# Fitting a minibinder to YwnA

The starting design is a 93-residue minibinder that rests three of its helices against the HTH-type transcriptional regulator YwnA.

Target sequence: MSVGIHILTVLALKRDEPSTSEFLAQSVNTNPVVIRRLLGTLREAGIVDSRTGVGGGWTLRVEPERITLLDILHALEPREEPFGLHHSKPNPECPCGQHIVSVLCETYEEVRDAKARVLKGITVADITRKILDRIEKDPAASAIASAGC

Starting design: SFNPIEVAMRLVLSDEFISYALSSAKSGATDAQIVLWMERESYPYTHGKATDEQMEKLLDLFDEMTAIVKANVGLSDEEIREKLEEFLKEKAQ

A model of the two together, with the target as the first chain:
């Protein structure tokens, strides 16, 4: 997920100027083949477009203000049950053991829903703005930002 | 040096790998979502030092491992682990 947010932030800064997988891989500091797999998945989700040929590459298909962190989570992450359930069945002869799994499932569902609500409220534009604000306030960051971290 | 088959084998033998992959497959995760998750879980073993060719080989192994997991969702975790180990041993030849 974090690599996906990073890629989309760079694309948002570039606006209509396509970015190659190699350029994005340098910014993230990982293999271009991993970046191409991520971008392919984001394209399938309707978040990015690809162009072929000279001057081609990747661009956002959707405005940064309309891409939520929840959209990125759903595009890139497997659906999963809440973590932290017992490896062994609780003791069914114990009153706590009889009910702990259902209580934890309800609690984890509340945590999952709260996470989704927070992520739905944060956009790629919001992340991009926060990064630009920090670059502006830090002269050393301006010199380093071109190095891709 | 980086060996894609050794990385995949260490991942298959790691804690929670099989159970998470199986749970993801049962919940309707796409092949791409599972493969990208496997790539992230492999970071302790790759350290970001794979060449593009080595990483491509590793991702191809993860594609096939994902297909094996999805074809065998009715089996136990141990049975799926055995199938993945057999697959990787055959690839090592």
């Amino acid at each position: 997920m974090s690599v996906g947010i990073h890629i989309l932030t760079v694309l948002a800064l570039k606006r209509d100027e396509p970015s190659t997988s190699e350029f994005l891989a340098q910014s993230v500091n990982t293999n271009p083949v991993v970046i191409r797999r991520l971008l392919g998945t984001l394209r399938e989700a309707g978040i990015v477009d690809s162009r072929t040929g000279v001057g081609g590459g990747w661009t956002l298909r959707v405005e940064p203000e309309r891409i939520t962190l929840l959209d990125i989570l759903h595009a890139l992450e497997p659906r999963e049950e809440p973590f932290g359930l017992h490896h062994s069945k609780p003791n069914p002869e114990c009153p706590c053991g009889q009910h702990i799994v259902s209580v934890l499932c309800e609690t984890y569902e509340e945590v999952r829903d709260a996470k989704a609500r927070v992520l739905k409220g944060i956009t790629v534009a919001d992340i991009t703005r926060k990064i630009l604000d920090r670059i502006e306030k830090d002269p050393a960051a301006s010199a380093i930002a071109s190095a891709g971290c | 040096s980086f060996n894609p088959i050794e990385v995949a084998m260490r991942l298959v033998l790691s804690d929670e790998f099989i159970s998470y992959a199986l749970s993801s497959a049962k919940s309707g995760a796409t092949d791409a979502q599972i493969v990208l998750w496997m790539e992230r879980e492999s970071y302790p073993y790759t350290h970001g030092k794979a060449t593009d060719e080595q990483m491509e080989k590793l991702l191809d192994l993860f594609d096939e491992m994902t297909a094996i997991v999805k074809a065998n969702v009715g089996l136990s975790d141990e049975e799926i682990r055995e199938k993945l180990e057999e697959f990787l041993k055959e690839k090592a030849q």

Binder helices 3 and 4 cover target Val33, Val34, Arg37 and Leu38, while helices 2 and 3 meet the target loop around Pro78. Nothing here is assayed: all structures and effects on binding are computed predictions. Each round modifies the working design, the best so far.

## The Pro78 loop and Asn31 edge

Round 1. Binder Ala29 rests on target Pro78. Would p.Ala29Gly outcompete the starting design?

Prediction: Plausibly not; they look evenly matched, and alanine stays. The pose shifts and the Pro78 contact disappears, perhaps offset by new contacts with target Leu76 and Arg79.

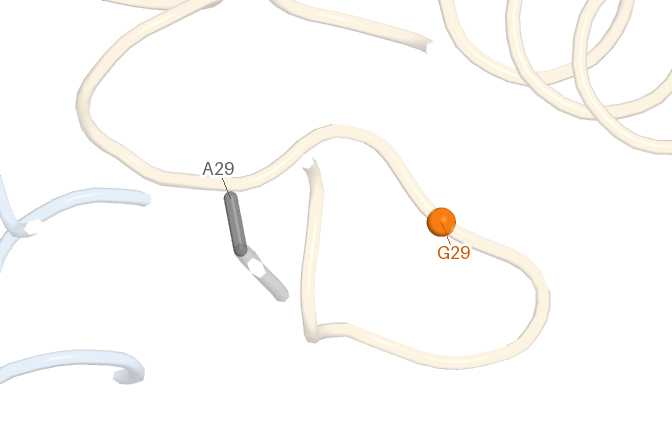
Close-up of p.Ala29Gly, old binder overlaid on the new pose, with old side chains gray, new ones orange and target residues (none close enough here) blue. In every panel, a dashed line is a polar contact in that particular model; the discussion ignores those that don't recur across predictions.

Round 2. Binder Ser24 grazes the target loop, Ala29 meets its Pro78, and Gln33 hydrogen-bonds to the backbone of target His74 and Glu77. True or false: p.Ser24Gln, p.Ala29His and p.Gln33Tyr together weaken binding.

Prediction: True, by a wide margin. No reliable pose emerges, possibly because larger residues crowd the loop.

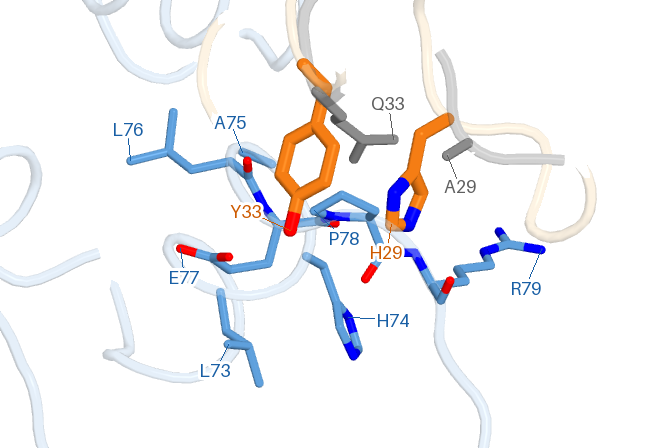
p.Gln33Tyr and p.Ala29His on the earlier pose, beside target Leu73 through Arg79.

Round 3. Binder Ala29, Glu39 and Ala50 touch target Pro78, Val34 and Asn31, respectively. I'm curious: do p.Ala29Met, p.Glu39Phe and p.Ala50Lys leave the target more firmly bound?

Prediction: No, far less firmly. The binder's placement is uncertain; added bulk may be responsible.

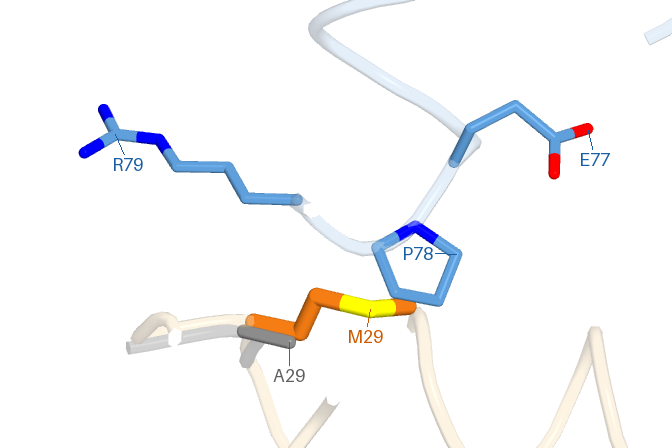
p.Ala29Met on the earlier pose, beside target Glu77, Pro78 and Arg79.

Round 4. Binder Asp52, in helix 4, hydrogen-bonds to target Asn31. How does p.Asp52Ser bind compared with the working design?

Prediction: More tightly, so it is kept. Serine only brushes target Asn31, Pro32 and Val33, while binder Ser23 gains a hydrogen bond to target Arg79. This edge may prefer a small, neutral residue.

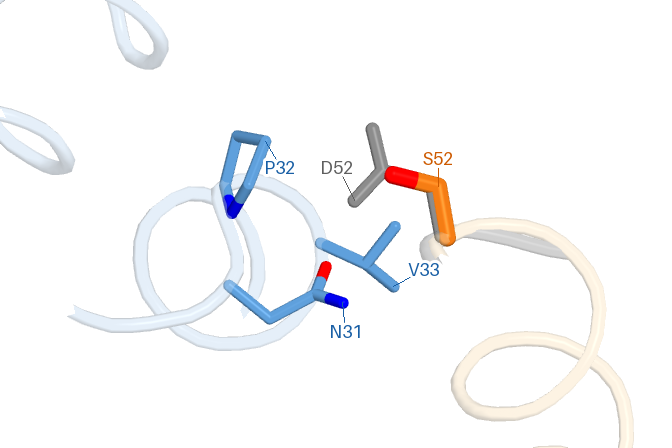
p.Asp52Ser beside target Asn31, Pro32 and Val33.

## The Arg37 helix and its neighbors

Round 5. Binder Glu16 and Val35 graze target His87 and Arg37, respectively; Ser23 hydrogen-bonds to target Arg79. Would p.Glu16Ile, p.Ser23Glu and p.Val35Met together outcompete the working design?

Prediction: No, the variant would plausibly lose badly. Met35 reaches target Val34, Arg37 and Leu38, but the pose shifts. Losing contacts with target His74 and Pro78, and the Ser23 bond, probably outweighs that gain.

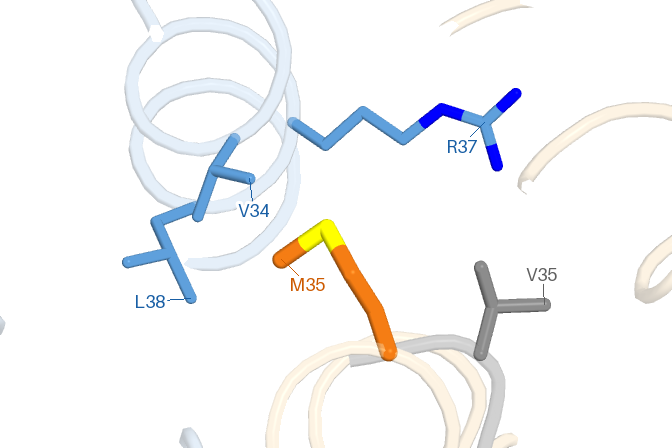
p.Val35Met beside target Val34, Arg37 and Leu38.

Round 6. Binder Ala32 touches target Thr41, Glu39 target Val34, and Leu59 target Val33 and Arg37. True or false: p.Ala32Asn, p.Glu39Tyr and p.Leu59Phe weaken binding.

Prediction: False; binding improves, and all three are kept. Asn32 hydrogen-bonds to target Arg37 and Glu44, and both rings meet target Val34. Binder Thr30 also bonds to Glu44, though Asp60 loses its salt bridge. Polar pairing and hydrophobic burial may both contribute.

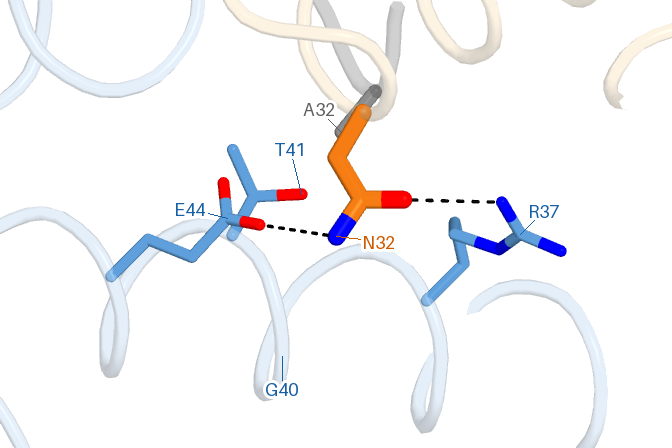
p.Ala32Asn beside target Arg37, Thr41 and Glu44.

Round 7. Binder Ala29 and Gln33 hold the Pro78 loop; Phe59 covers target Val33, Val34 and Arg37. Do p.Ala29Trp, p.Gln33Gly and p.Phe59Trp leave the target more firmly bound?

Prediction: No, far less firmly, with no convincing pose. Glycine cannot supply glutamine's side-chain hydrogen bonds, and the tryptophans may not fit.

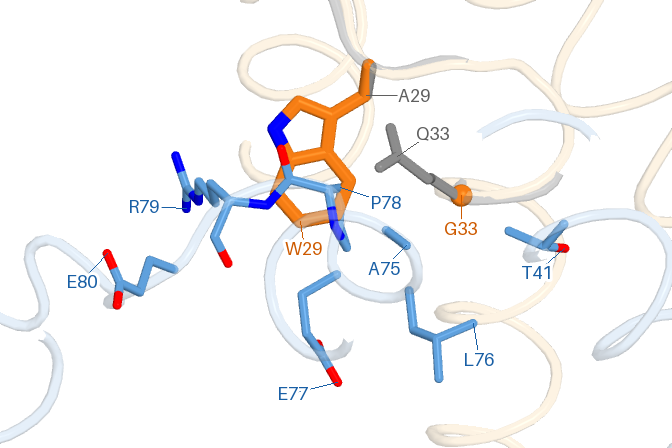
p.Gln33Gly and p.Ala29Trp on the earlier pose, beside target Ala75 through Glu80.

Round 8. Binder Ser24 grazes target Pro78, Ala50's backbone bonds to target Asn31, and Met55 covers target Asn31, Val33 and Val34. How does a variant with p.Ser24Glu, p.Ala50Asp and p.Met55Gln compare?

Prediction: It binds much more weakly. Glu24 forms a salt bridge with target Arg79 and Gln55 bonds to Asn31, apparently too little to repay losses that include the backbone bond and methionine's valine contacts.

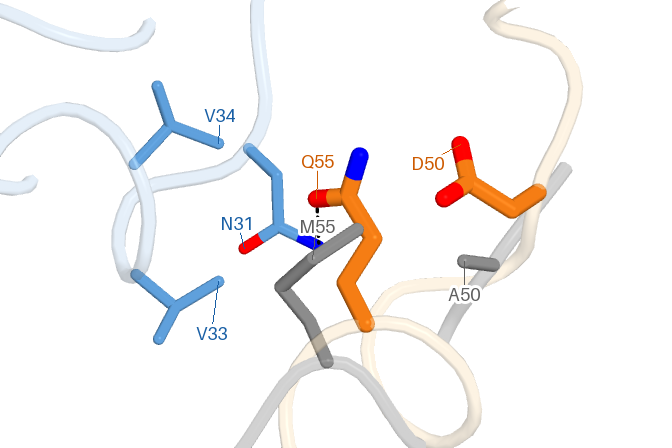
p.Met55Gln and p.Ala50Asp beside target Asn31, Val33 and Val34.

Round 9. Binder Tyr20 touches target Arg79 and Pro82, Arg40 pairs with target Glu77, and Phe59 covers the target's valine pair. Would p.Tyr20Leu, p.Arg40Gly and p.Phe59Tyr together outcompete the working design?

Prediction: No, the variant would plausibly lose. Leu20 retains Arg79 and Tyr59 keeps the ring's contacts, but Gly40 loses the salt bridge. Glycine may also loosen helix 3.

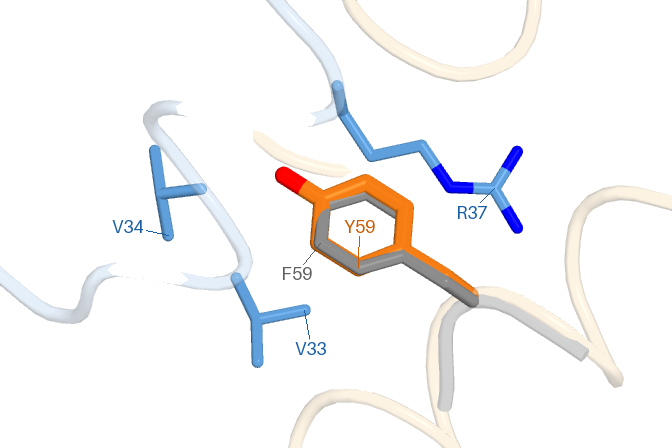
p.Phe59Tyr beside target Val33, Val34 and Arg37.

Round 10. Binder Tyr39 and Phe59 share target Val34, while Ser52 skims target Asn31. True or false: the reversions p.Tyr39Glu, p.Ser52Asp and p.Phe59Leu weaken binding.

Prediction: True, it binds less well. Asp52 regains its Asn31 bond and Glu39 still touches Val34, but Leu59 misses target Arg37. Retaining Asn32 seems insufficient by itself.

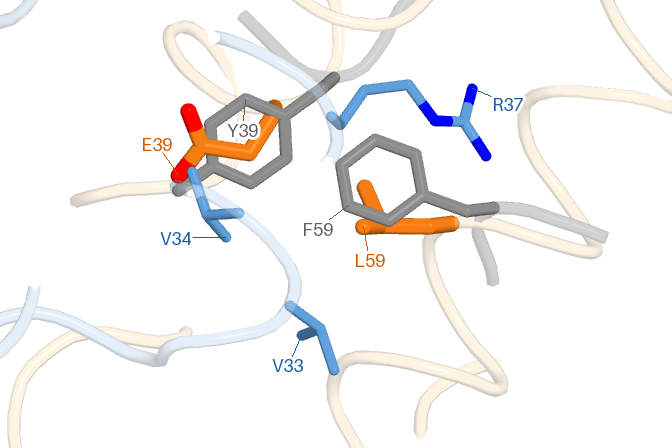
p.Phe59Leu and p.Tyr39Glu beside target Val33, Val34 and Arg37.

Round 11. Binder Ser52 lightly touches target Asn31, Pro32 and Val33. In your view, does p.Ser52Leu hold the target more firmly?

Prediction: No, less firmly. Leucine leans on target Val33, but binder Ala50 loses its backbone bond to Asn31, suggesting that bulk disturbs this edge.

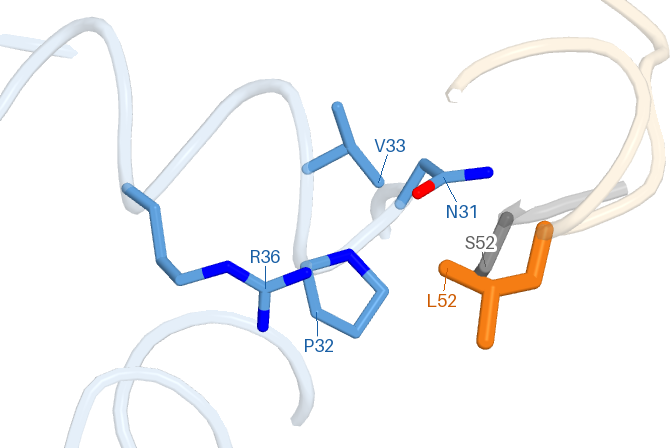
p.Ser52Leu beside target Asn31, Pro32, Val33 and Arg36.

Round 12. Binder Glu16 bonds to target His87, Tyr20 touches target Arg79 and Pro82, and Asn32 bonds to target Arg37 and Glu44. How does a variant with p.Glu16Val, p.Tyr20Arg and p.Asn32Tyr compare?

Prediction: It binds more weakly. Val16 touches His87, Arg20 has no lasting partner, and Tyr32 lies against target Gly40, Thr41 and Glu44. The lost hydrogen bonds probably matter.

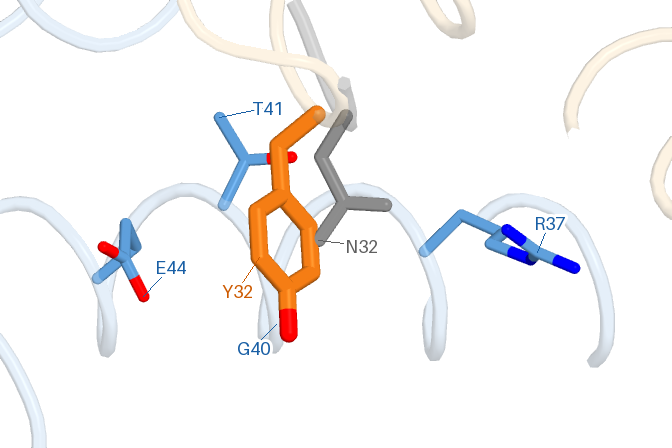
p.Asn32Tyr beside target Arg37, Gly40, Thr41 and Glu44.

Round 13. In binder helix 3, Asn32 bonds to target Arg37 and Glu44, Gln33 grips the target backbone, and Val35 grazes Arg37. Would p.Asn32Tyr, p.Gln33Val and p.Val35Glu together outcompete the working design?

Prediction: No, the variant would plausibly lose heavily. It has no dependable pose, perhaps because two hydrogen-bonding amides vanish together.

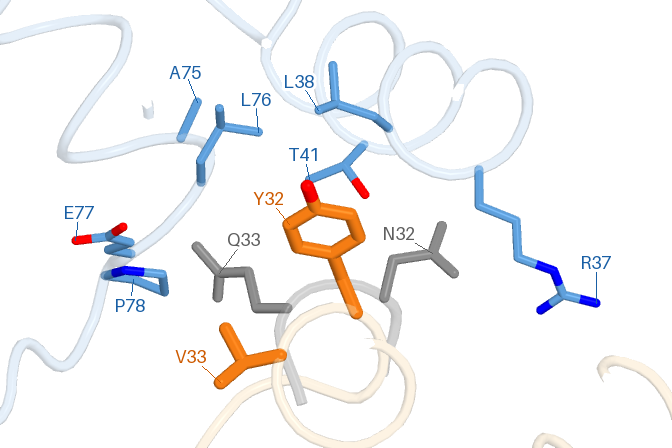
p.Asn32Tyr and p.Gln33Val beside target Arg37, Thr41, Glu77 and Pro78.

Round 14. Binder Tyr20 meets target Arg79 and Pro82, Val35 grazes target Arg37, and Phe59 covers that arginine and the valine pair. True or false: p.Tyr20Ile, p.Val35Arg and p.Phe59Lys weaken binding.

Prediction: True, severely. No clear pose emerges; the new positive charges may repel Arg37.

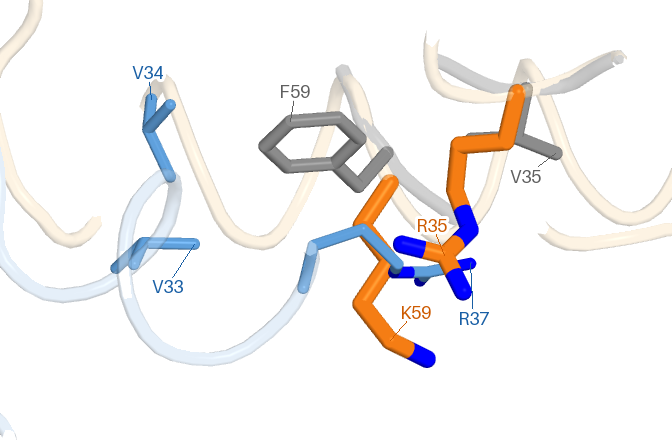
p.Phe59Lys and p.Val35Arg on the earlier pose, beside target Val33, Val34 and Arg37.

Round 15. Binder Leu36 sits against target Arg37, Leu38 and Thr41; Met55 and Phe59 cover the valine pair. Do p.Leu36Ser, p.Met55Gln and p.Phe59Gln leave the target more firmly bound?

Prediction: No, far less firmly. The pose is unresolved, probably because polar side chains suit this hydrophobic patch poorly.

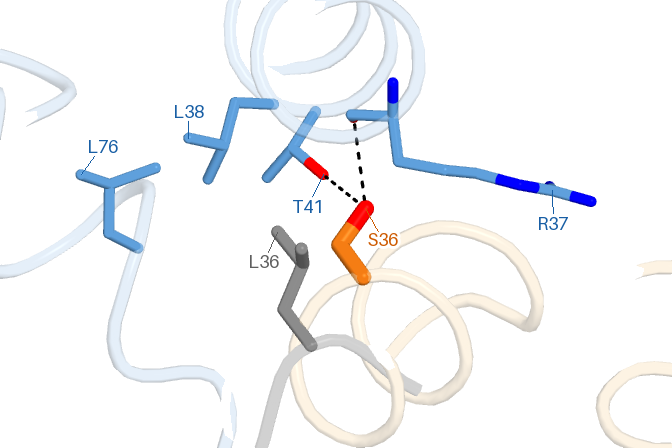
p.Leu36Ser beside target Arg37, Leu38, Thr41 and Leu76.

## The Leu38 patch and the loop rim

Round 16. Binder Ser23 grazes target Arg79, Leu36 covers the Leu38 patch, and Arg40 pairs with target Glu77. How does a variant with p.Ser23Glu, p.Leu36Met and p.Arg40Trp compare?

Prediction: It binds about as well and is not kept. Glu23 touches Arg79, Met36 retains target Arg37 and Leu38, and Trp40 reaches target Val3. Methionine seems tolerable, and the salt bridge replaceable.

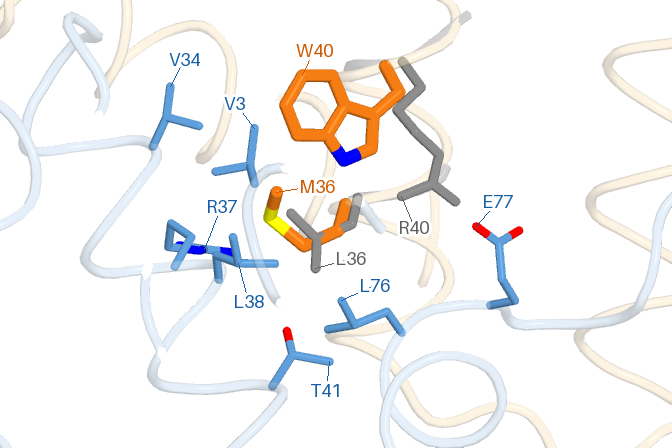
p.Leu36Met and p.Arg40Trp beside target Val3, Arg37, Leu38 and Glu77.

Round 17. Binder Tyr20 touches target Arg79 and Pro82, Ser24 skims target Pro78, and Arg40 pairs with target Glu77. Would p.Tyr20Arg, p.Ser24Ala and p.Arg40Lys together outcompete the working design?

Prediction: Yes, plausibly, and all three are kept. Ala24 settles against Pro78, Arg20 lacks a steady partner, and Lys40 only brushes Glu77. Alanine may improve packing and helix stability, but contacts alone do not explain the gain.

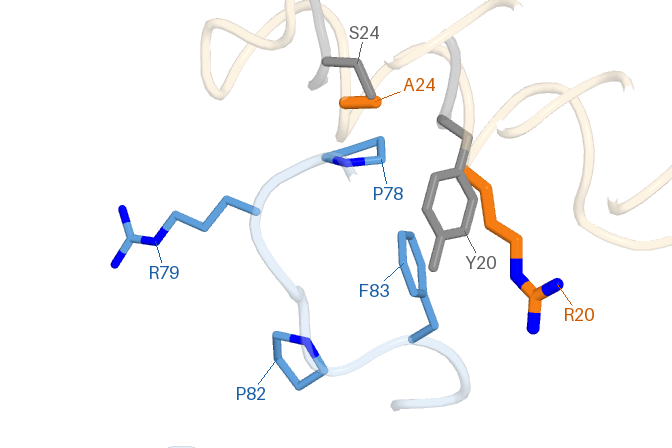
p.Tyr20Arg and p.Ser24Ala beside target Pro78, Arg79, Pro82 and Phe83.

Round 18. Binder Ser14, in a loop, has no steady contact; Leu36 covers the Leu38 patch, and Tyr39 meets target Val34. True or false: p.Ser14Asn, p.Leu36Asp and p.Tyr39Phe weaken binding.

Prediction: True, greatly. Asn14 stays free and Phe39 keeps Val34. Asp36 trades packing for a hydrogen bond to target Thr41, and binder Gln33 loses target Glu77. Burying a charge is the likely cost.

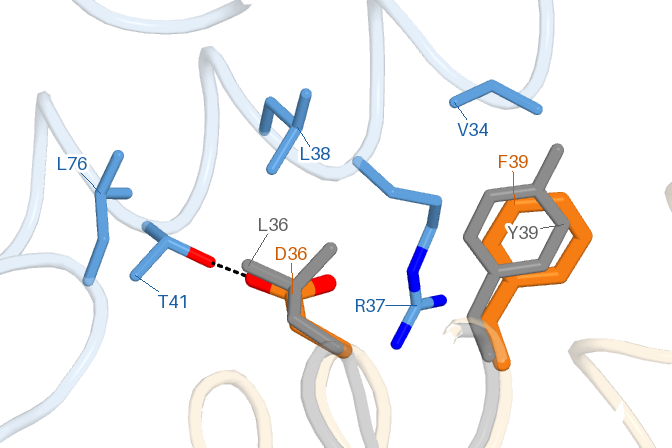
p.Leu36Asp and p.Tyr39Phe beside target Val34, Arg37, Leu38 and Thr41.

## The whole interface

The best design, from round 17, is predicted to bind far better than the start. It carries p.Tyr20Arg, p.Ser24Ala, p.Ala32Asn, p.Glu39Tyr, p.Arg40Lys, p.Asp52Ser and p.Leu59Phe.

Final design: SFNPIEVAMRLVLSDEFISRALSAAKSGATDNQIVLWMYKESYPYTHGKATSEQMEKLFDLFDEMTAIVKANVGLSDEEIREKLEEFLKEKAQ

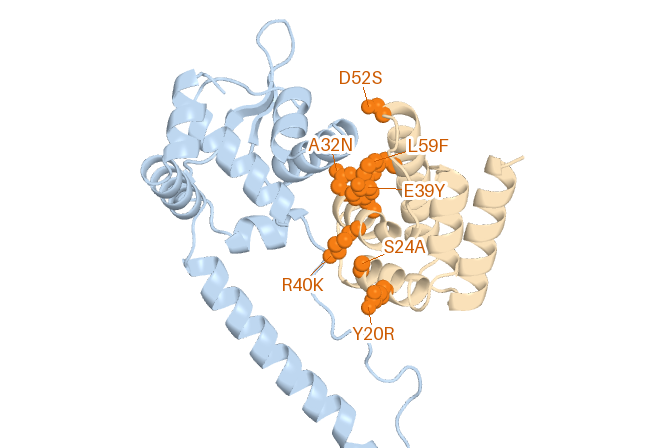
The final complex, target pale blue and binder pale orange, with side chains changed from the start as orange spheres.

The predictions favor a hydrophobic center, with binder Leu36, Tyr39, Met55 and Phe59 covering target Val33, Val34 and Leu38. Around it they favor polar partners: binder Asn32 for target Arg37 and Glu44, Gln33 for the target backbone, and Asp63, never varied, for Arg37. Small residues appear best at binder positions 24 and 29, beside target Pro78, and at 52, beside target Asn31.

Most substitutions come in groups, so individual roles remain inferences. With that caution, the predictions disfavor replacing the central packing with small polar or charged residues, removing Gln33, crowding positions 29 or 52, and adding positive charge near target Arg37.